Fitting a nanobody to a streptococcal SMI1/KNR4 family protein

The target was an SMI1/KNR4 family protein from Streptococcus, possibly one domain of it: MSKISDELKLISGLEATKGANDEQILKAQNKLTIKFSTDYIDYLREFGVVNFFGTEWQGLNGPEYLNVVKSTLEARETYPDFPVNMFILEDLGFDGILILLDTNGSVFEWQYGSCKKLYSNMSEYLKECVARKE

The starting nanobody, numbered sequentially along its chain, was: QVQLVETGGGLVQPGGSLKLSCAASGSTSGIDIMGWYRQAPGKQRELVATMLDGLKEISEDSVKGRFTISRDNAKNTVYLQMNSLKPEDTAVYYCNAKKLGYTPAQYWGQGTQVTVSS

Here is the predicted structure of the unmutated complex.
């Protein structure tokens, strides 16, 4: 399985910000009290945040609405049942659907207290995101 | 139940060096972050350095380049090498450990005094 950063680089029209350094990544994990998976760290180091095919993944060094720390902490404040061991990868912007990651890199759909595992890793979720081109 | 024991503090002249050690014992499985904070009299406790796996955070320019954090995971021990010490480094240095994830937890040591004085 290739690195998520290498898979993202193949996407035509990918927009990204500056990659995060180690200090930023440690601070984010400390603030969220969550250990990031290896693939999410790889993503953060290479891109910060990404935008492609109507997809916007949260991370660091991007606009505030894509800041993974700010968005996840706000969700914890807003929703008492928000999973404490997960953080936001993507806010779909409709129906209150959030795409979450856990410490193992598993991908979940969270909607108004309902939490459902979708994929075992970010690469599988990326395939869904790429399909949005169509 | 995690207990943290700091050692290595003491009195040192300006320009001197000290190496602090902090050993974790008890339920140490799952400790993710280890690090050092300090508190001078009348001031708030402030971050000095933390470490998560290979990732490091050094507080501010005032200690950057002079202090180095390292960790021996087999011994559940974190170290702070302090070089070129200045009177303003005088403080109680506290070890901190955190477990991240589903059941997060935070632990503090009792602290070790570092005094930099002529």
């Amino acid at each position: 399985m290739s690195k998520i950063s290498d898979e993202l680089k193949l996407i035509s029209g990918l927009e990204a910000t500056k990659g995060a350094n180690d200090e930023q990544i440690l601070k984010a994990q400390n603030k969220l009290t969550i250990k990031f998976s290896t693939d999410y760290i790889d993503y953060l180091r290479e891109f910060g945040v990404v935008n492609f095919f109507g997809t916007e993944w949260q991370g660091l060094n991007g606009p505030e609405y894509l800041n993974v720390v700010k968005s996840t902490l706000e969700a914890r404040e807003t929703y008492p049942d928000f999973p404490v061991n997960m953080f936001i990868l993507e806010d779909l912007g409709f129906d209150g659907i959030l795409i979450l990651l856990d410490t193992n890199g598993s991908v979940f759909e969270w909607q108004y207290g309902s939490c459902k595992k979708l994929y075992s890793n970010m690469s599988e979720y990326l395939k869904e995101c790429v399909a949005r081109k169509e | 139940q995690v207990q943290l024991v700091e050692t290595g503090g003491g009195l040192v002249q300006p320009g001197g060096s000290l190496k602090l050690s902090c050993a974790a014992s008890g339920s140490t499985s799952g400790i993710d972050i280890m690090g050092w904070y300090r508190q001078a009299p009348g001031k708030q406790r402030e971050l000095v350095a933390t470490m998560l796996d290979g990732l490091k955070e050094i507080s501010e320019d005032s200690v950057k380049g002079r202090f180095t954090i390292s960790r021996d995971n087999a011994k559940n021990t974190v170290y702070l090498q302090m070089n070129s010490l200045k009177p303003e480094d005088t403080a109680v240095y506290y070890c901190n450990a955190k477990k991240l994830g589903y059941t997060p937890a935070q632990y503090w040591g009792q602290g070790t005094q570092v005094t930099v004085s002529s």

All structures and binding outcomes here were computed, and none was measured in an experiment.

The first design, p.Tyr102Ala in the nanobody's CDR3 loop, scored far below the starting sequence. The tyrosine had rested against target Asn85, whereas the alanine variant could not be placed on the target reliably. A methyl group may have been too little to support this part of the loop.

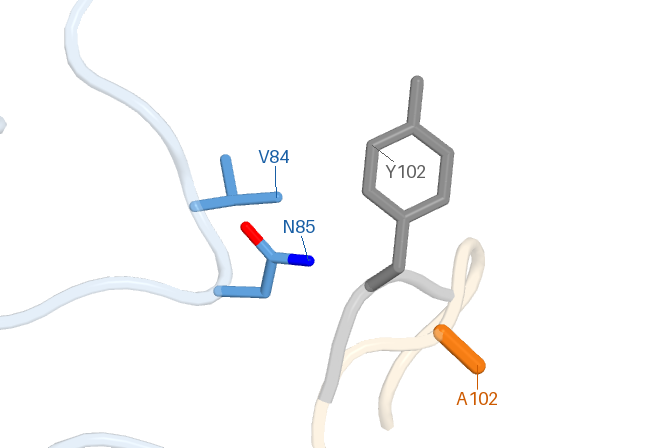
The p.Tyr102Ala replacement near target Val84 and Asn85, with the old side chain gray, the new one orange and target residues blue. Here and below, any dashes link polar atoms that lie close in one sampled model; only those that persist from model to model count as bonds in the text.

Pairing p.Ile33Thr in CDR1 with p.Glu57Lys in CDR2 was predicted to be deleterious. Binder Ile33 had touched target Asn30, while binder Glu57 had lain against target Glu23, Leu26 and Lys27, forming a salt bridge with the lysine. Reversing the charge could have traded repulsion from Glu23 for repulsion from Lys27, but no dependable complex emerged, and neither replacement could be blamed alone.

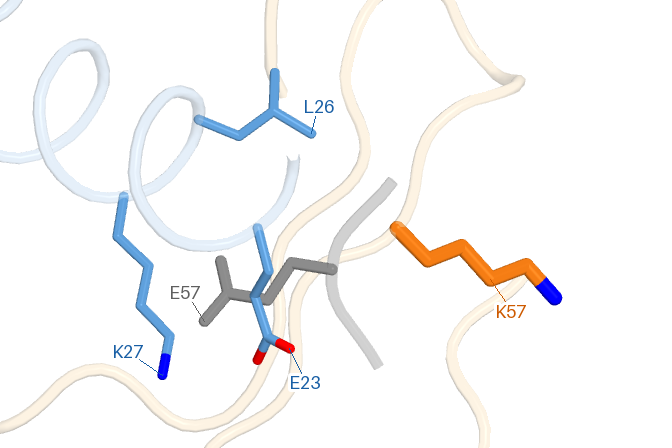
The p.Glu57Lys replacement beside target Glu23, Leu26 and Lys27.

With p.Leu100Tyr in CDR3, the modelled interface deteriorated sharply. The leucine had nestled against the target loop of Thr33, Ile34 and Lys35. Tyrosine left the binding position uncertain, perhaps because its long, rigid ring did not fit there.

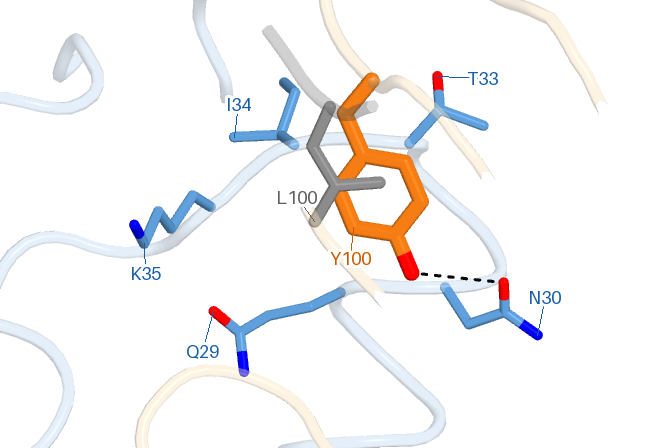
The p.Leu100Tyr replacement near target Gln29, Asn30, Thr33, Ile34 and Lys35.

The modelled interaction got stronger with p.Glu57Tyr. Tyrosine kept the contacts with target Glu23, Leu26 and Lys27, giving up the salt bridge but removing the negative charge beside Glu23. Its ring probably suited the leucine and the hydrocarbon stem of the lysine.

Elsewhere, binder Tyr37 gained a hydrogen bond to target Asn30, binder Lys98 reached that residue's backbone, and binder Thr50 met target Leu26. Contacts with target Ile25 and Gln29 disappeared, as did the salt bridge from binder Asp53 to target Lys35. This design became the parent sequence, the one against which later replacements were made and compared.

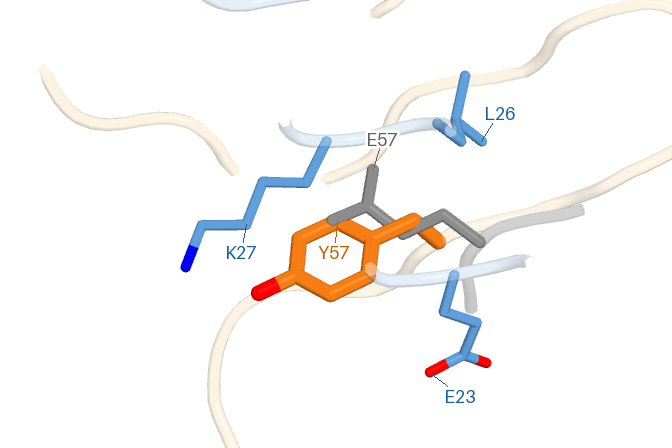
The p.Glu57Tyr replacement beside target Glu23, Leu26 and Lys27.

Together, p.Tyr57Asp and p.Pro104Ser were expected to hurt binding badly. They removed the new ring and a CDR3 proline that had leaned on target Thr33, Val84 and Asn85, and no convincing binding arrangement remained. Restored negative charge near target Glu23 and a looser loop were both plausible causes.

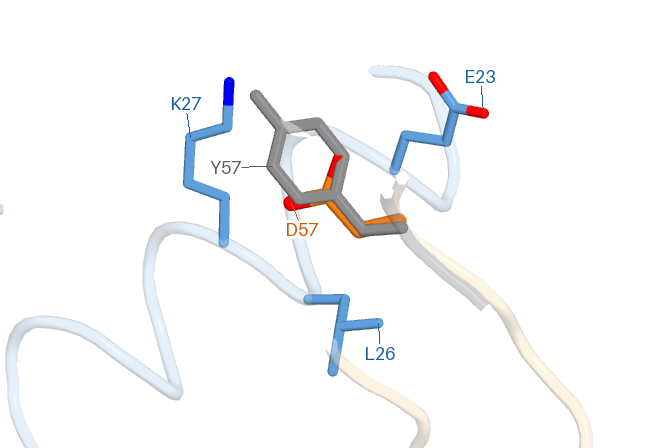
The p.Tyr57Asp replacement beside target Glu23, Leu26 and Lys27.

A design with p.Leu55Met in CDR2 scored below the parent sequence. Leucine had covered target Asp22 and Leu26, while methionine touched Asp22 and Ile25. Salt bridges formed to target Glu23 and Lys35, but the recently gained contacts of binder Tyr37, Thr50 and Lys98 vanished. A branched side chain may have held this part of the target helix better than a flexible, unbranched one.

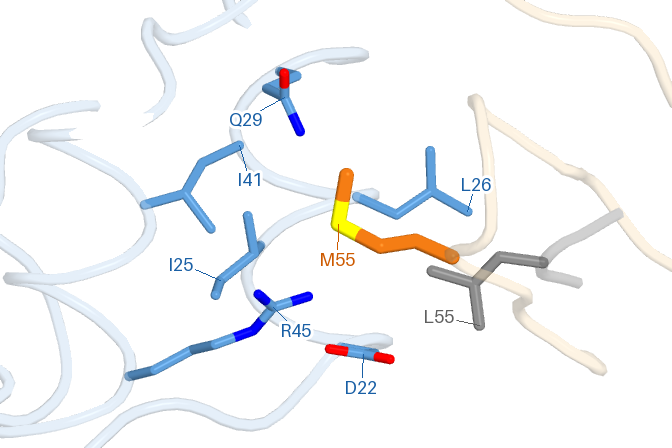
The p.Leu55Met replacement with target Asp22, Ile25, Leu26, Gln29, Ile41 and Arg45.

Combining p.Lys98His and p.Tyr102Gln, both in CDR3, made the modelled interaction much weaker. Binder Lys98 had hydrogen bonded to the side chain and backbone of target Asn30; histidine only leaned on that residue and bonded to target Thr33. Glutamine formed a hydrogen bond to target Asn85, previously held by the backbone of binder Tyr102. Losing the bonds to Asn30 may have mattered, though the replacements were not separated.

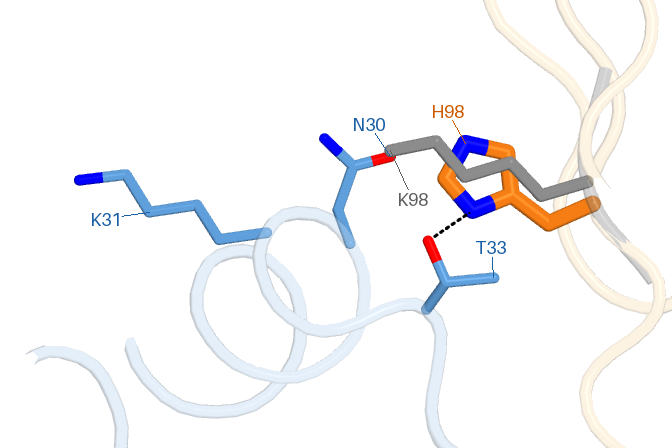
The p.Lys98His replacement near target Asn30, Lys31 and Thr33.

The pair p.Leu100Tyr and p.Tyr102Leu was predicted to be strongly deleterious. No reliable complex was found, leaving the former contacts with target Thr33, Ile34, Lys35 and Asn85 in doubt. Because tyrosine at binder position 100 had already scored poorly alone, this said little about leucine at 102.

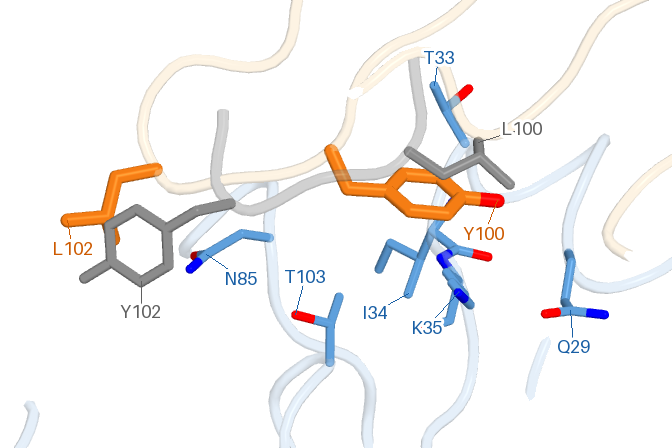
The p.Leu100Tyr and p.Tyr102Leu replacements with target Gln29, Thr33, Ile34, Lys35, Asn85 and Thr103.

Introducing p.Leu55Arg with p.Lys98Val put the design far below the parent sequence. Arginine brought a long, charged side chain to the leucine's place on target Asp22 and Leu26, and valine could not reproduce the lysine's hydrogen bonds to target Asn30. Either might explain why the nanobody found no clear position.

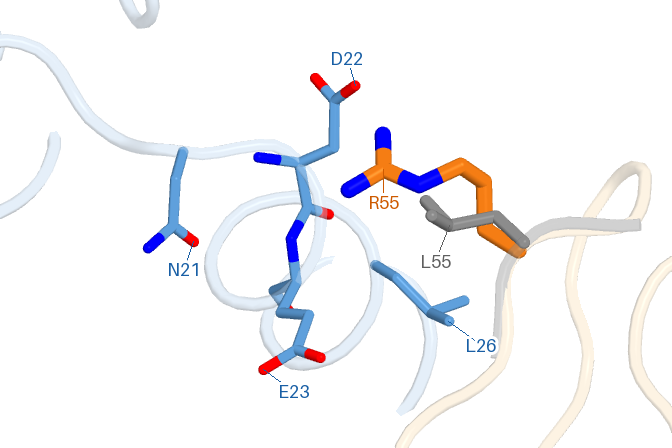
The p.Leu55Arg variant laid onto the parent sequence's pose, near target Asn21, Asp22, Glu23 and Leu26.

A design carrying p.Ile33Met and the CDR2 replacement p.Lys56Thr was predicted to be neutral. Methionine preserved the contact with target Asn30 and extended to target Leu26, which binder Leu55 stopped touching. Both lysine and threonine at binder position 56 merely grazed the helix. Another hydrophobic residue therefore seemed acceptable at 33, but the parent sequence was retained.

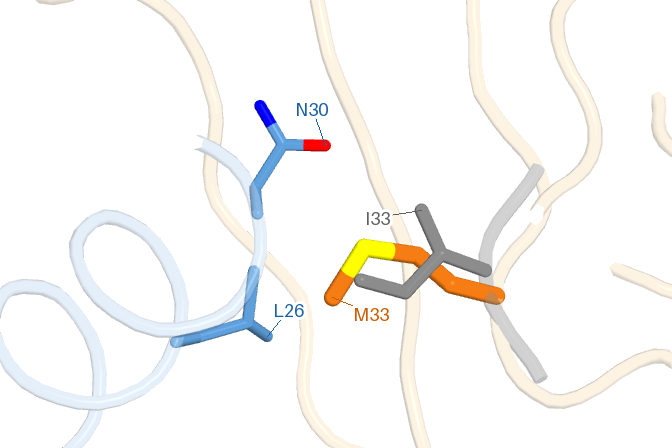
The p.Ile33Met replacement beside target Leu26 and Asn30.

The modelled interface deteriorated greatly with p.Thr50Ser in CDR2 plus p.Tyr102Ser. Binder Thr50 had packed against target Leu26, and the backbone of binder Tyr102 had bonded to target Asn85. Each serine removed nonpolar bulk, a possible reason why no trustworthy complex was obtained.

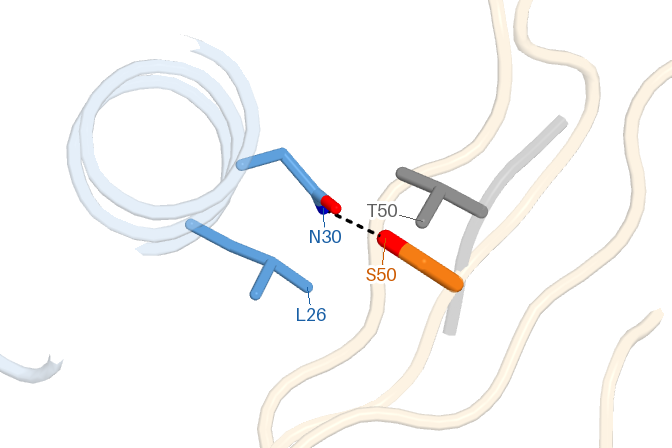
The p.Thr50Ser replacement near target Leu26 and Asn30.

Making p.Leu55Val and p.Tyr102Val together was expected to help binding. Binder Val55 kept the contacts with target Asp22 and Leu26, while binder Val102 lost the backbone hydrogen bond and only brushed target Asn85. These contacts did not explain the gain, and neither valine could be credited separately, although an aromatic ring at 102 was evidently dispensable in this combination. Both were carried into the new parent sequence.

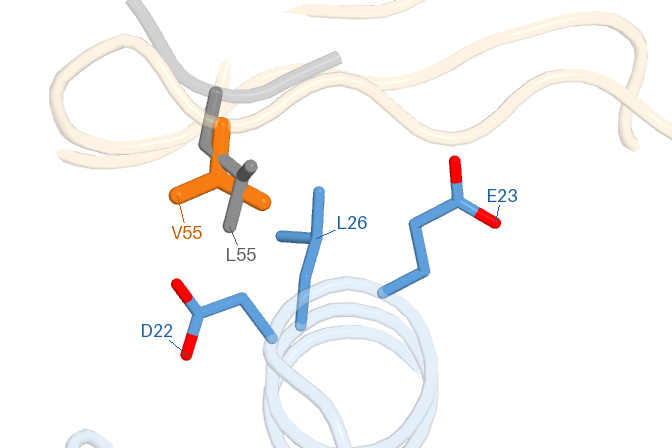
The p.Leu55Val replacement beside target Asp22, Glu23 and Leu26.

With p.Ile33Gln, the modelled interaction became far weaker. Glutamine still lay against target Asn30 and even added a hydrogen bond to it, so lost contact was not the explanation. Burying a polar amide where isoleucine and methionine had been tolerated may have cost more than the bond returned.

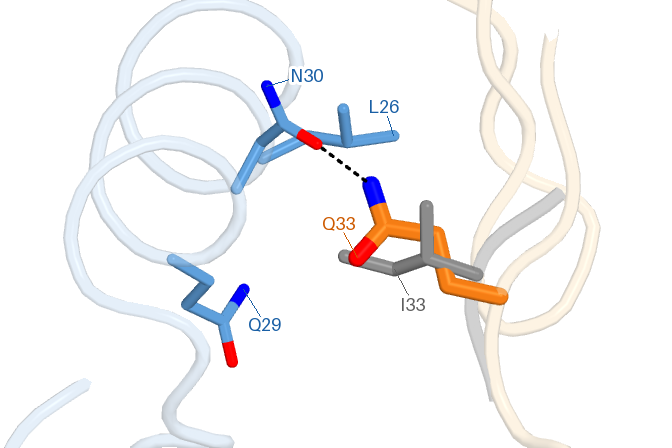
The p.Ile33Gln replacement near target Leu26, Gln29 and Asn30.

The design with p.Val55Ile scored about level with the parent sequence. Isoleucine touched target Asp22 and Leu26 just as valine had, suggesting room for either branched side chain. Valine stayed.

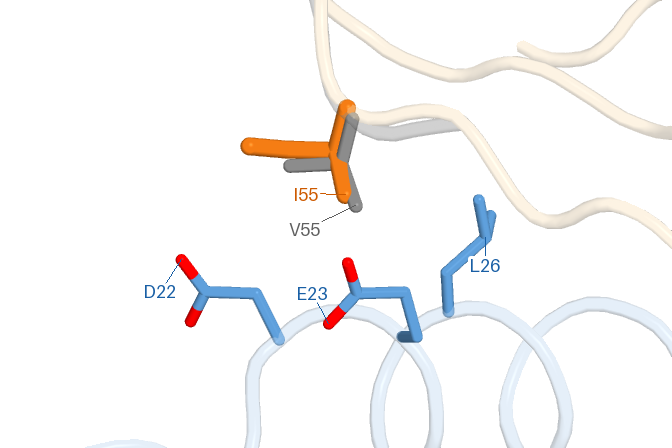
The p.Val55Ile replacement beside target Asp22, Glu23 and Leu26.

Joining p.Tyr57Asp to the CDR3 replacement p.Lys99Tyr was expected to hurt. Aspartate kept the contacts with target Leu26 and Lys27 and formed a salt bridge with the latter, but put negative charge near target Glu23, and binder Thr50 lost touch with Leu26. Binder position 99 only skimmed target Thr33 with either residue, making the aspartate the likelier, though unproven, cause.

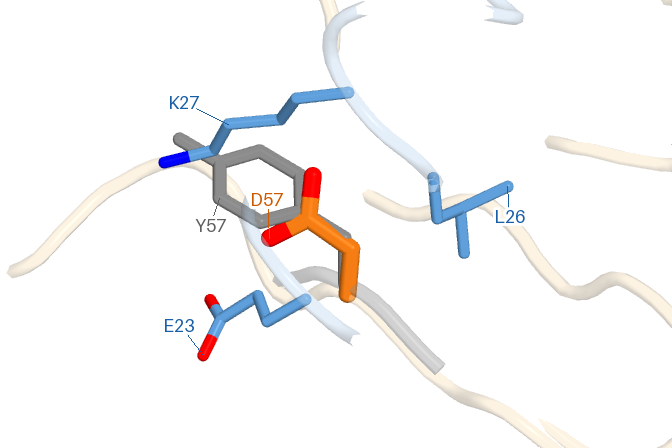
The p.Tyr57Asp replacement beside target Glu23, Leu26 and Lys27.

The best design overall carried p.Leu55Val, p.Glu57Tyr and p.Tyr102Val. It scored far above the starting nanobody, with moderate confidence in its predicted interface: QVQLVETGGGLVQPGGSLKLSCAASGSTSGIDIMGWYRQAPGKQRELVATMLDGVKYISEDSVKGRFTISRDNAKNTVYLQMNSLKPEDTAVYYCNAKKLGVTPAQYWGQGTQVTVSS

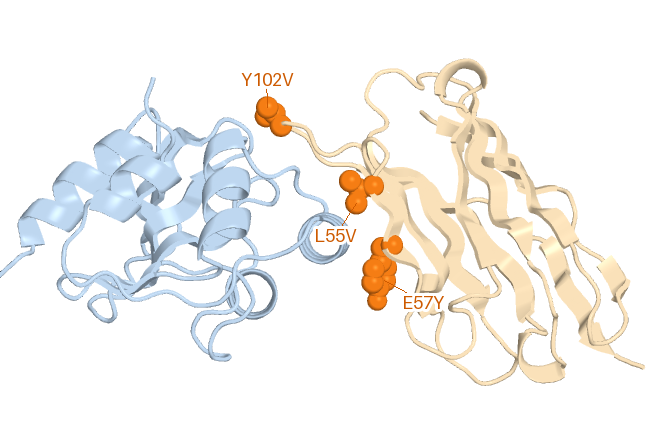
The final complex, with the target pale blue, the binder pale orange and side chains that differ from the start shown as orange spheres.

For this target, the predictions favored covering helical Leu26 with binder Thr50, Leu52, a branched hydrophobic residue at 55 and tyrosine at 57. Around target Asn30, they favored a hydrophobic residue at binder position 33, with hydrogen bonds supplied by framework Tyr37 and CDR3 Lys98. Binder Leu100 covered the target loop from Thr33 to Lys35, and binder Pro104 met target Val84 and Asn85, with valine at 102 in the best combination.

The clearest things to avoid were glutamine at binder position 33, methionine at 55, tyrosine at 100 and alanine at 102. Charge at 57 and replacement of Lys98 also looked unfavorable, though much of that evidence came from paired replacements. Extra salt bridges and hydrogen bonds did not by themselves strengthen predicted binding.